# A nanobody against a YokE-like PH domain

The surface covered by this nanobody was a patch of β-strands and an adjoining loop on a YokE-like PH domain-containing protein from Paenisporosarcina. No experimental affinity data lie behind what follows: structures and outcomes alike were predictions.

The target sequence: MNKEQHAMIVYTEVERKIDFYYKLQKIATHHELTITSENVTTARTKFTLNQVLDVSYRPFSSEAGILYLHTNQGVFPFNIHSNPQTFIDTFRSFK

The starting nanobody: QVQLQESGGGLVQPGGSLRLSCAASGTLADLFLLGWYRQAPGKERELVASIFDDGEAFYAESVEGRFTISRDNVKNTLYLQMNSLKPEDTAMYYCRDEESGSWGQGTQVTVSS

Structure prediction before any mutation:
């Protein structure tokens, strides 16, 4: 099945792990938040567009902030380090 | 440790109104993002509306224009004003602190003639 990805933004998650030597590690992992004409997809969940009420963004610096997906299953935060405007505009073009 | 308690549910006729309240036992004013959810029989729980600490609000399409979410940080209370109620709005309604994931116990809203 061919799907055209219309927008993508990278978000980070920080995970705490205890390594083989029993030392606490903080590991940053990168994931994609993508949107197509049918879906908004995270590392954990694939939402249909109808399941997403809105997308909002709260910056805490000029280059970083938190993007929120307001969904029928909850409001989910995503730490991003790029401008989300293209992602938000694309989402709104499908509503 | 925040405890949430909903109230204001009840039986109402179509076209009627109800105002739900969600009281916190702790300091609601420090809660950044709050939501109202509902779960109808046989359906998944769904977000109805959400509100940030500065009052910016977001609504499900099915309730936009009929429901209003608000918060009073002085009274430590979250509200959902529900107007023009329809049978489809029948559900158990829950408030949630989105940061902690804490839920209230729910209040039943039944819309029937």
């Amino acid at each position: 099945m061919n799907k055209e990805q219309h927008a993508m933004i990278v978000y980070t998650e920080v995970e705490r792990k205890i390594d083989f030597y029993y030392k606490l590690q903080k590991i940053a992992t990168h994931h994609e938040l993508t949107i197509t004409s049918e879906n908004v997809t995270t590392a954990r969940t694939k939402f249909t567009l109808n399941q997403v009420l809105d997308v909002s963004y709260r910056p805490f610096s000029s280059e970083a902030g938190i993007l929120y997906l307001h969904t029928n299953q909850g409001v989910f935060p995503f730490n991003i380090h790029s401008n989300p405007q293209t992602f938000i505009d694309t989402f709104r073009s499908f509503k | 440790q925040v405890q949430l308690q909903e109230s204001g549910g009840g039986l109402v006729q179509p076209g009627g109104s109800l105002r739900l309240s969600c009281a916190a036992s702790g300091t609601l004013a420090d809660l950044f993002l709050l939501g109202w959810y509902r779960q109808a029989p046989g359906k998944e729980r769904e977000l109805v509306a959400s509100i940030f600490d500065d009052g910016e609000a977001f609504y499900a399409e099915s309730v936009e224009g009929r429901f209003t979410i608000s918060r009073d940080n002085v009274k430590n209370t979250l509200y959902l004003q529900m107007n023009s109620l329809k049978p489809e709005d029948t559900a158990m309604y829950y408030c949630r602190d989105e940061e902690s994931g804490s839920w209230g116990q729910g209040t039943q809203v039944t819309v029937s003639s």

We count residues sequentially along each chain, without antibody numbering. At the start, the binder's CDR2 met target Arg58 with salt bridges from Asp53, Asp54 and Glu56, and target His70 with Ser50, Phe52 and Phe58. Binder Leu33 in CDR1 and Glu98 in CDR3 lay against target Val75, while the framework covered target Leu53 and the stretch from His70 to Gly74.

Every mutation was made in the binder, on the best design so far, which we call the baseline.

## Asp54Glu

We began with Asp54Glu, and the model suggested that it severely impaired binding. Binder Asp54 had formed a salt bridge with target Arg58, but the variant could not be placed reliably. Glutamate keeps the charge and adds one methylene, so reach and geometry probably mattered as well as charge.

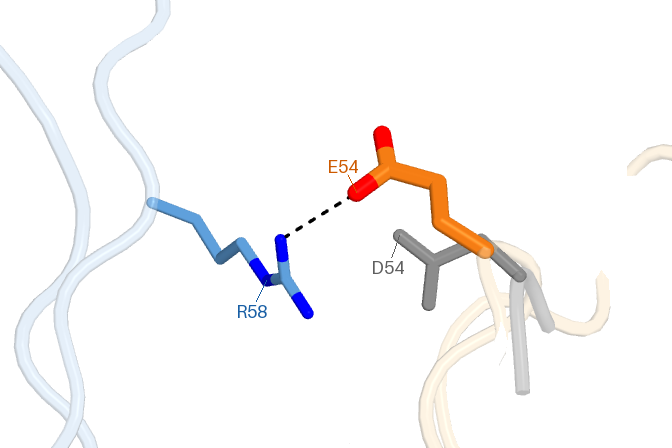
Asp54Glu beside target Arg58, with the old side chain gray, the new one orange and the target's residues blue. Only one of the repeated predictions is pictured each time, with dashes for its possible hydrogen bonds; some don't hold up in repeat predictions, and the text doesn't count them.

## Ser50Asn and Asp54Gln

With Ser50Asn and Asp54Gln, predicted binding deteriorated relative to the baseline. Binder Ser50 had hydrogen-bonded to target His70, and binder Asp54 had paired with target Arg58. No dependable arrangement emerged for the variant. The bulkier asparagine or the missing charge could have been responsible.

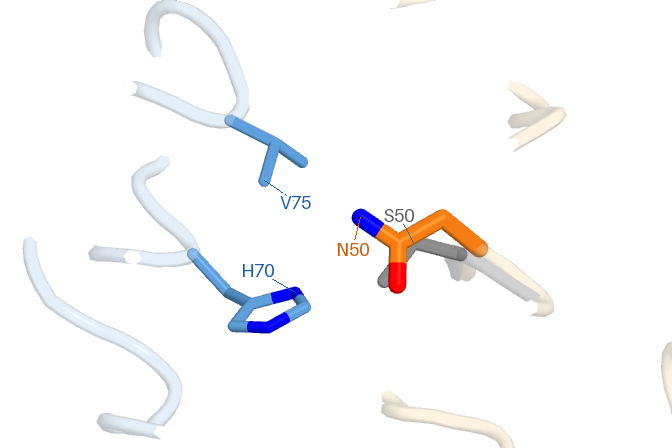
Ser50Asn laid onto the earlier design's pose, with target His70 and Val75.

## Leu33Phe and Ser50Arg

It seemed from the prediction that Leu33Phe with Ser50Arg was highly unfavorable to binding. Binder Leu33 had rested against target Tyr68 and Val75, near the bond from binder Ser50 to target His70. Both replacements were larger, so crowding was plausible, although the variant's position was too uncertain to show it.

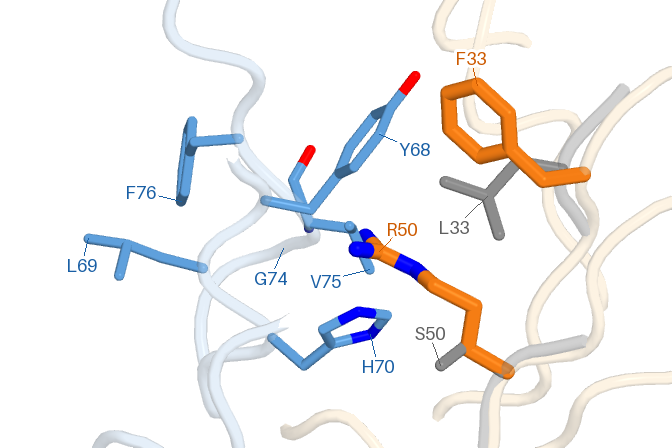
Ser50Arg and Leu33Phe laid onto the earlier design's pose, with target Tyr68, His70 and Val75 among the residues drawn.

## Phe52Tyr and Glu98Trp

The variant with Phe52Tyr and Glu98Trp behaved in the model as a badly compromised binder. Binder Phe52 had nestled among target Arg58, Tyr68 and His70, and binder Glu98 had touched target Val75. The new complex was unresolved, and this pair alone could not separate the added hydroxyl from the large indole.

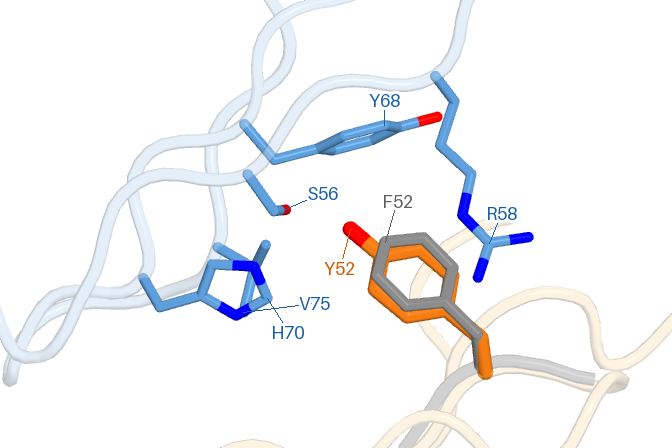
Phe52Tyr laid onto the earlier design's pose, with target Arg58, Tyr68 and His70 among the residues drawn.

## Leu33Arg and Glu56Asp

Leu33Arg with Glu56Asp gave essentially no change in predicted affinity. Binder Arg33 still lay against target Tyr68 and now hydrogen-bonded to the backbone of target Val75, while binder Asp56 kept the salt bridge to target Arg58.

Elsewhere, binder Tyr37 and Arg45 gained contact with target Asn72. Binder Asp53 lost its salt bridge, binder Phe58 left target Asp54, and binder Ala60 left target Leu53. Gains and losses may have canceled, and we kept the baseline.

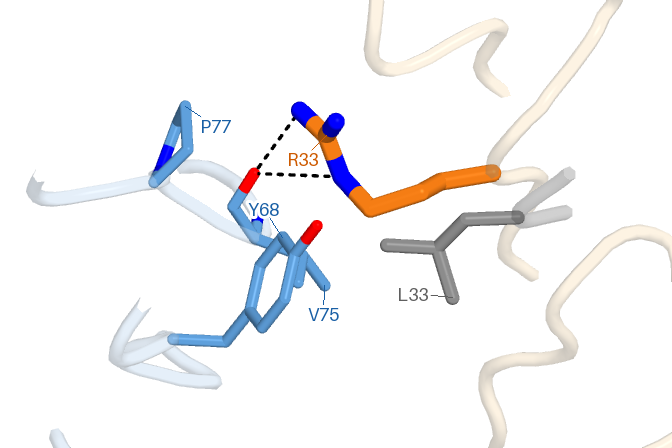
Leu33Arg with target Tyr68, Val75 and Pro77.

## Phe58Leu

Taken on its own, Phe58Leu appeared to strongly disfavor binding in the model. The binder's ring had covered target Asp54, Ser56 and His70, and with leucine no trustworthy placement was found. A branched hydrocarbon may have suited this polar patch poorly, offering neither a flat face nor a hydrogen bond.

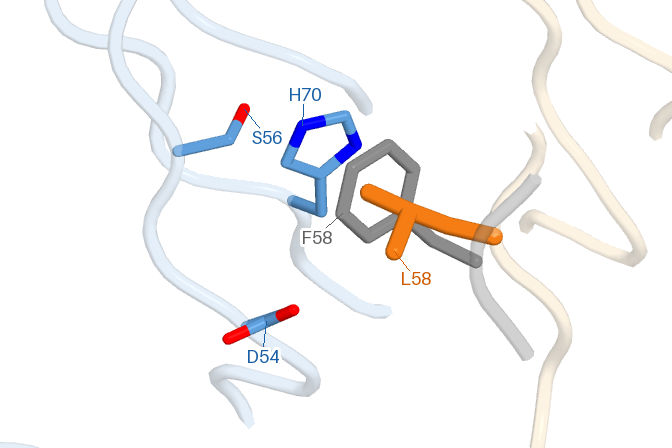
Phe58Leu with target Asp54, Ser56 and His70.

## Phe52Tyr and Asp54Gln

Here we modeled Phe52Tyr with Asp54Gln, and the pair appeared to impair binding greatly. Both original residues had touched target Arg58, one with its ring and the other with its charge. The variant's orientation was uncertain. Each mutation had now appeared in another losing pair, but neither had been isolated.

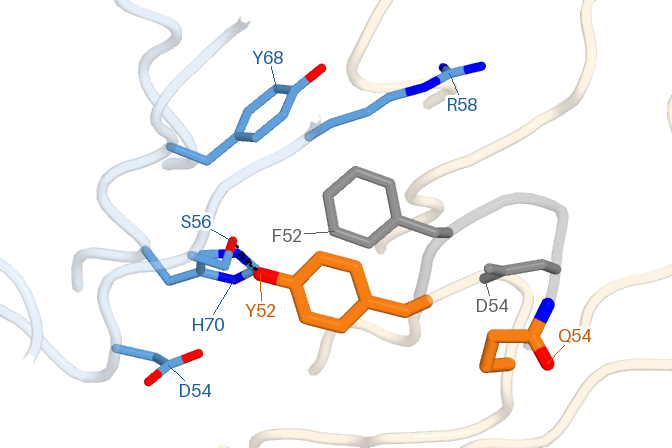
Phe52Tyr and Asp54Gln, with target Arg58, Tyr68 and His70 among the residues drawn.

## Phe32Leu and Glu98Trp

With Phe32Leu and Glu98Trp, predicted binding improved. Binder position 32 only grazed target Arg58 and Tyr68, before and after. Where binder Glu98 had touched just target Val75, tryptophan spread across target Tyr68, Val75 and Pro77 and hydrogen-bonded to the Val75 backbone. Binder Leu33 lost its contact with target Tyr68.

An indole suits such a largely hydrophobic patch, but the mutations arrived together, so we could credit neither alone. Both entered the baseline.

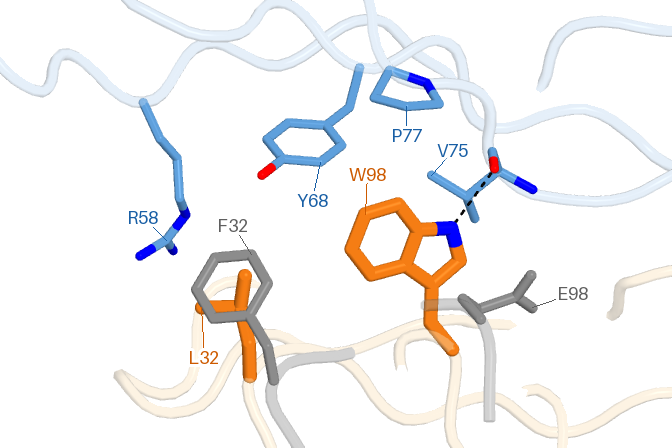
Glu98Trp and Phe32Leu with target Arg58, Tyr68, Val75 and Pro77.

## Leu32Ile and Trp98Asp

It seemed that Leu32Ile with Trp98Asp was very unfavorable to predicted binding. Binder Ile32 made no lasting contact, and binder Asp98 merely brushed target Val75, giving up the indole's wider coverage and backbone bond. A short, charged side chain may have fitted that patch badly, though isoleucine could also have disturbed CDR1.

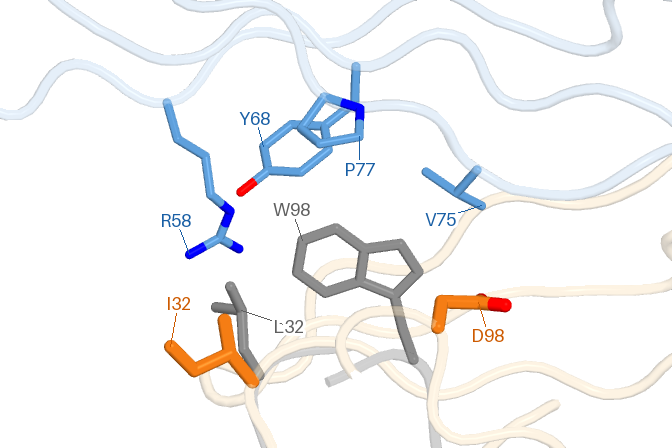
Trp98Asp and Leu32Ile with target Arg58, Tyr68, Val75 and Pro77.

## Phe52Leu

The Phe52Leu variant behaved as a far weaker binder in the prediction, and the model could not settle on a complex. Leucine kept the hydrophobic character but removed the binder's ring from among target Arg58, Tyr68 and His70. Those side chains all have flat groups, which probably favored an aromatic partner.

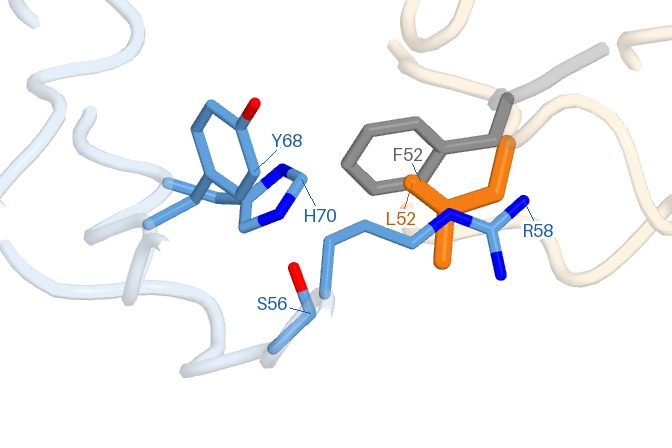
Phe52Leu with target Ser56, Arg58, Tyr68 and His70.

## Leu28Phe and Tyr59Trp

Leu28Phe with Tyr59Trp brought a gain in predicted affinity. Binder position 28 had no persistent target contact in either form, and binder position 59 only skimmed target Leu53 with either ring. The contacts did not explain the gain. We carried both mutations forward.

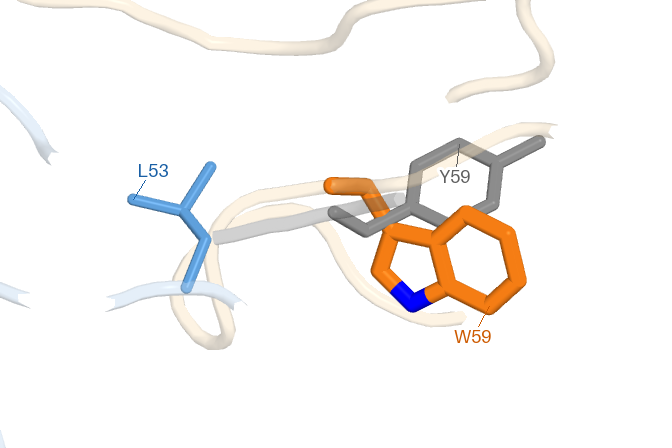
Tyr59Trp beside target Leu53.

## Leu33Trp and Ser50Ala

Taken together, Leu33Trp and Ser50Ala appeared to disfavor modeled binding heavily. Binder Leu33 had leaned on target Val75, and binder Ser50 had bonded to target His70. Tryptophan added rigid bulk and alanine removed the hydroxyl. With no credible placement for the variant, either remained a possible cause.

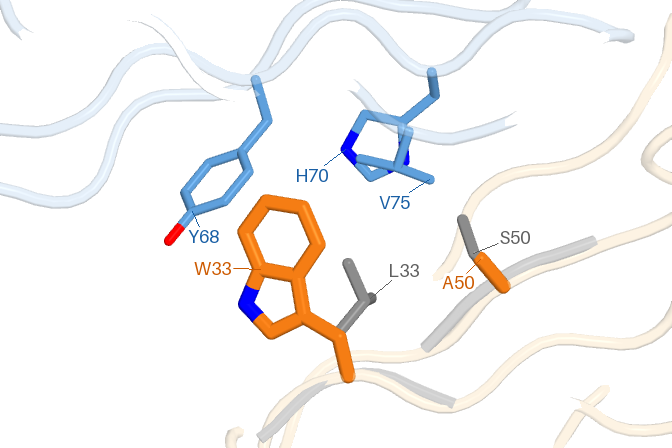
Leu33Trp and Ser50Ala laid onto the earlier design's pose, with target Tyr68, His70 and Val75.

## Phe58Ser

Next we modeled Phe58Ser, and it appeared to enhance binding. Binder Ser58 gave up the ring's contact with target Ser56, stayed against target Asp54 and His70, and added a hydrogen bond to that aspartate. Leucine had done poorly here, so shrinking the residue was probably less important than giving the carboxylate a polar partner. Ser58 joined the baseline.

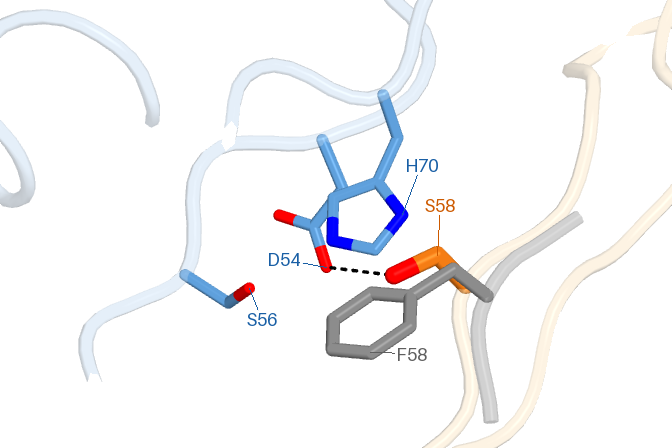
Phe58Ser with target Asp54, Ser56 and His70.

## Ser58Tyr

With Ser58Tyr, computed binding declined from the baseline. Binder Tyr58 covered target Asp54, Ser56 and His70 much as phenylalanine had, but the hydrogen bond to the aspartate disappeared. Tyrosine also has a hydroxyl, so the group apparently needed to sit close to the binder's backbone.

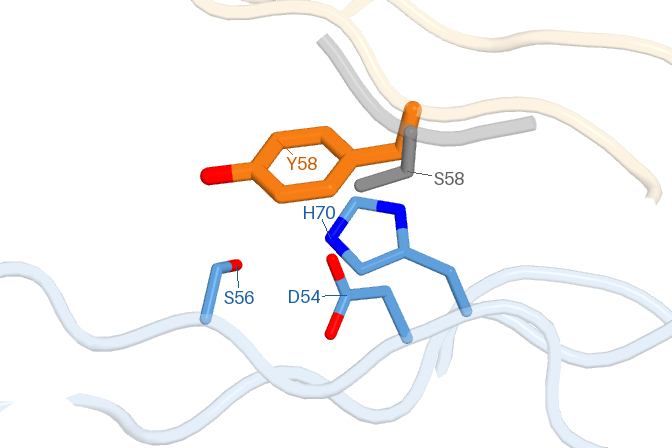
Ser58Tyr with target Asp54, Ser56 and His70.

## Phe52Tyr

Placed alone in the baseline, Phe52Tyr seemed strongly unfavorable to predicted binding, and no reliable complex emerged. The hydroxyl was the only addition to a ring lodged among target Arg58, Tyr68 and His70, perhaps lacking room or a partner there. It could well have accounted for the earlier losses in pairs containing this mutation.

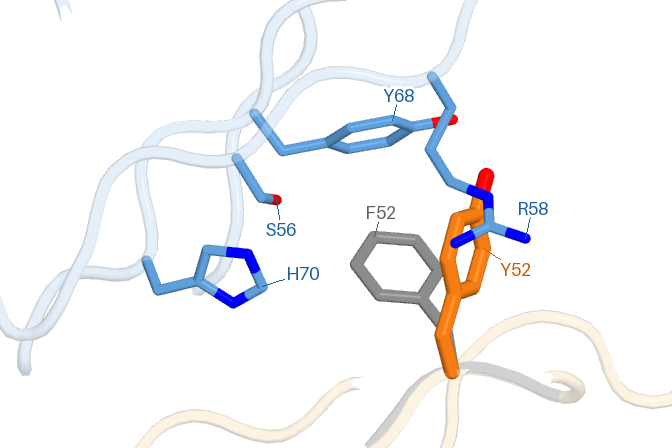
Phe52Tyr laid onto the earlier design's pose, with target Ser56, Arg58, Tyr68 and His70.

## Trp98Glu

The Trp98Glu variant behaved in the model as roughly equivalent to the baseline. Binder Glu98 touched only target Val75, losing the backbone bond and the contacts with target Tyr68 and Pro77. Binder Leu33, however, regained target Tyr68, which may have compensated. Trp98 stayed in the baseline, but its broader contacts were evidently dispensable in this setting.

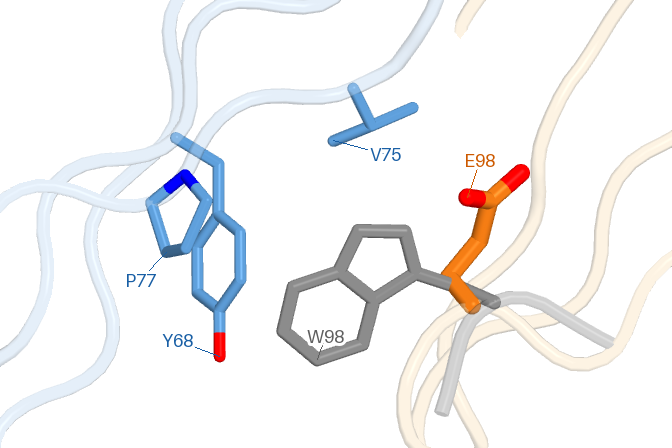
Trp98Glu with target Tyr68, Val75 and Pro77.

## Ser58Phe and Trp98Glu

Ser58Phe with Trp98Glu produced a large loss in predicted affinity. Binder Glu98 again touched only target Val75, and binder Leu33 again reached target Tyr68. Binder Phe58 regained target Ser56 but lacked the hydrogen bond to target Asp54, and binder Asp53 lost its salt bridge to target Arg58. Since Trp98Glu alone had been about neutral, the comparison pointed to position 58, although the mutations may have interacted.

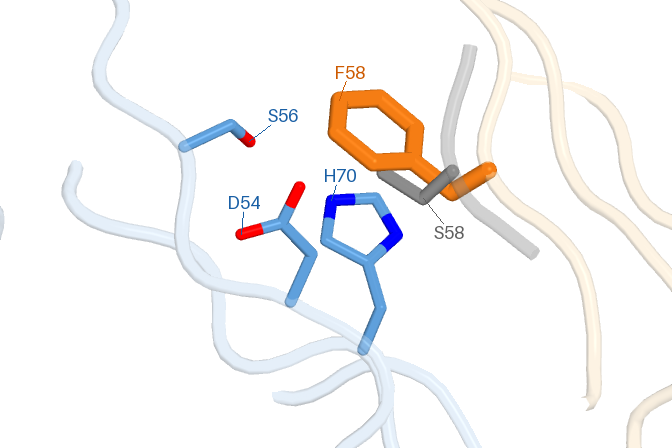
Ser58Phe with target Asp54, Ser56 and His70.

## Leu33Phe

On its own, Leu33Phe appeared to disfavor binding sharply in the prediction. Binder Leu33 had by now settled against target His70 and Val75, and the variant could not be positioned with any certainty. Flexible arginine had been tolerated here in a pair, so a rigid ring was a likelier problem than size alone.

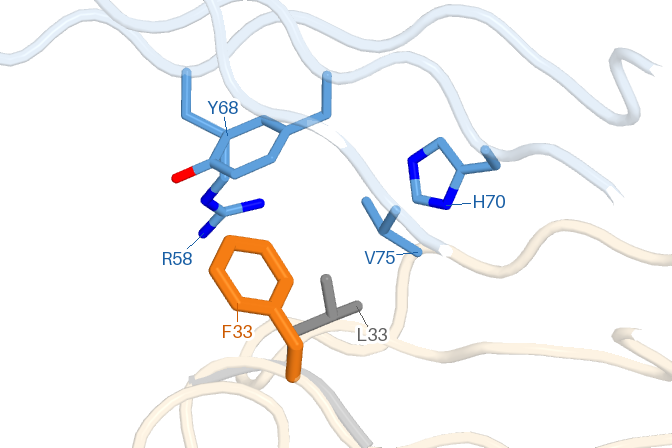
Leu33Phe laid onto the earlier design's pose, with target Arg58, Tyr68, His70 and Val75.

## Asp53Thr and Ser58Asn

When we modeled Asp53Thr with Ser58Asn, binding appeared greatly impaired. Threonine removed a charge that had paired with target Arg58, and asparagine replaced the serine bonded to target Asp54. The complex was too uncertain to show whether the amide could make that bond, and we could not apportion the loss.

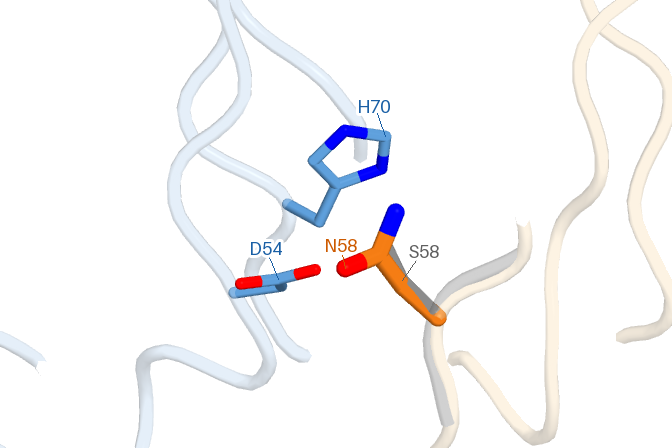
Ser58Asn laid onto the earlier design's pose, with target Asp54 and His70.

## The final design

The best design overall carried Leu28Phe, Phe32Leu, Phe58Ser, Tyr59Trp and Glu98Trp. Its predicted binding was far better than that of the starting nanobody, and its interface was modeled with confidence.

Its sequence: QVQLQESGGGLVQPGGSLRLSCAASGTFADLLLLGWYRQAPGKERELVASIFDDGEASWAESVEGRFTISRDNVKNTLYLQMNSLKPEDTAMYYCRDWESGSWGQGTQVTVSS

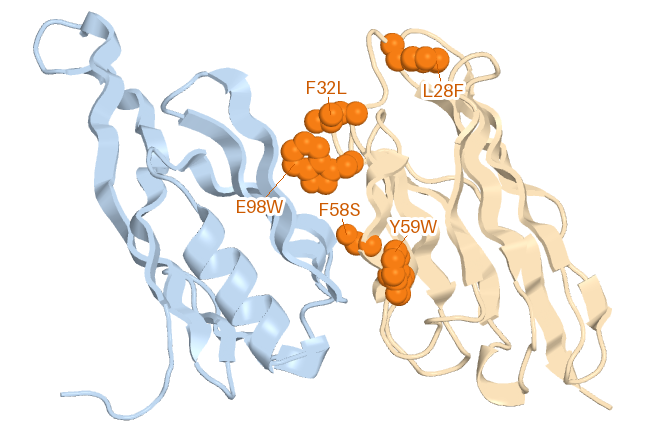
The whole final complex, with the target pale blue, the binder pale orange and side chains that differ from the start as orange spheres.

## What this target wanted from a binder

The predictions favored phenylalanine at binder position 52, among target Arg58, Tyr68 and His70, and rejected both leucine and tyrosine. They favored an acidic cluster around target Arg58, made of binder Asp53, Asp54 and Glu56. At position 54, even glutamate was costly.

Near target His70 and Asp54, they favored small hydroxyl side chains. Binder Ser58 outperformed the aromatic alternatives, and leucine there was poor. Binder Ser50 was worth keeping too, though it was only ever changed in pairs.

Beside target Val75, the predictions favored leucine at binder position 33 and argued against rings there. Binder position 98 accepted tryptophan or glutamate, while aspartate appeared only in a losing pair. Binder Leu32, Phe28 and Trp59 came with predicted gains, but their individual roles remained unknown.

Framework residues Tyr37, Leu47 and Ala60 completed the binder's interface, with a backbone hydrogen bond from Leu47 to target Asn72, and were never varied. Above all, the predictions warned against assuming that a conservative mutation was safe at binder positions 33, 52 and 54.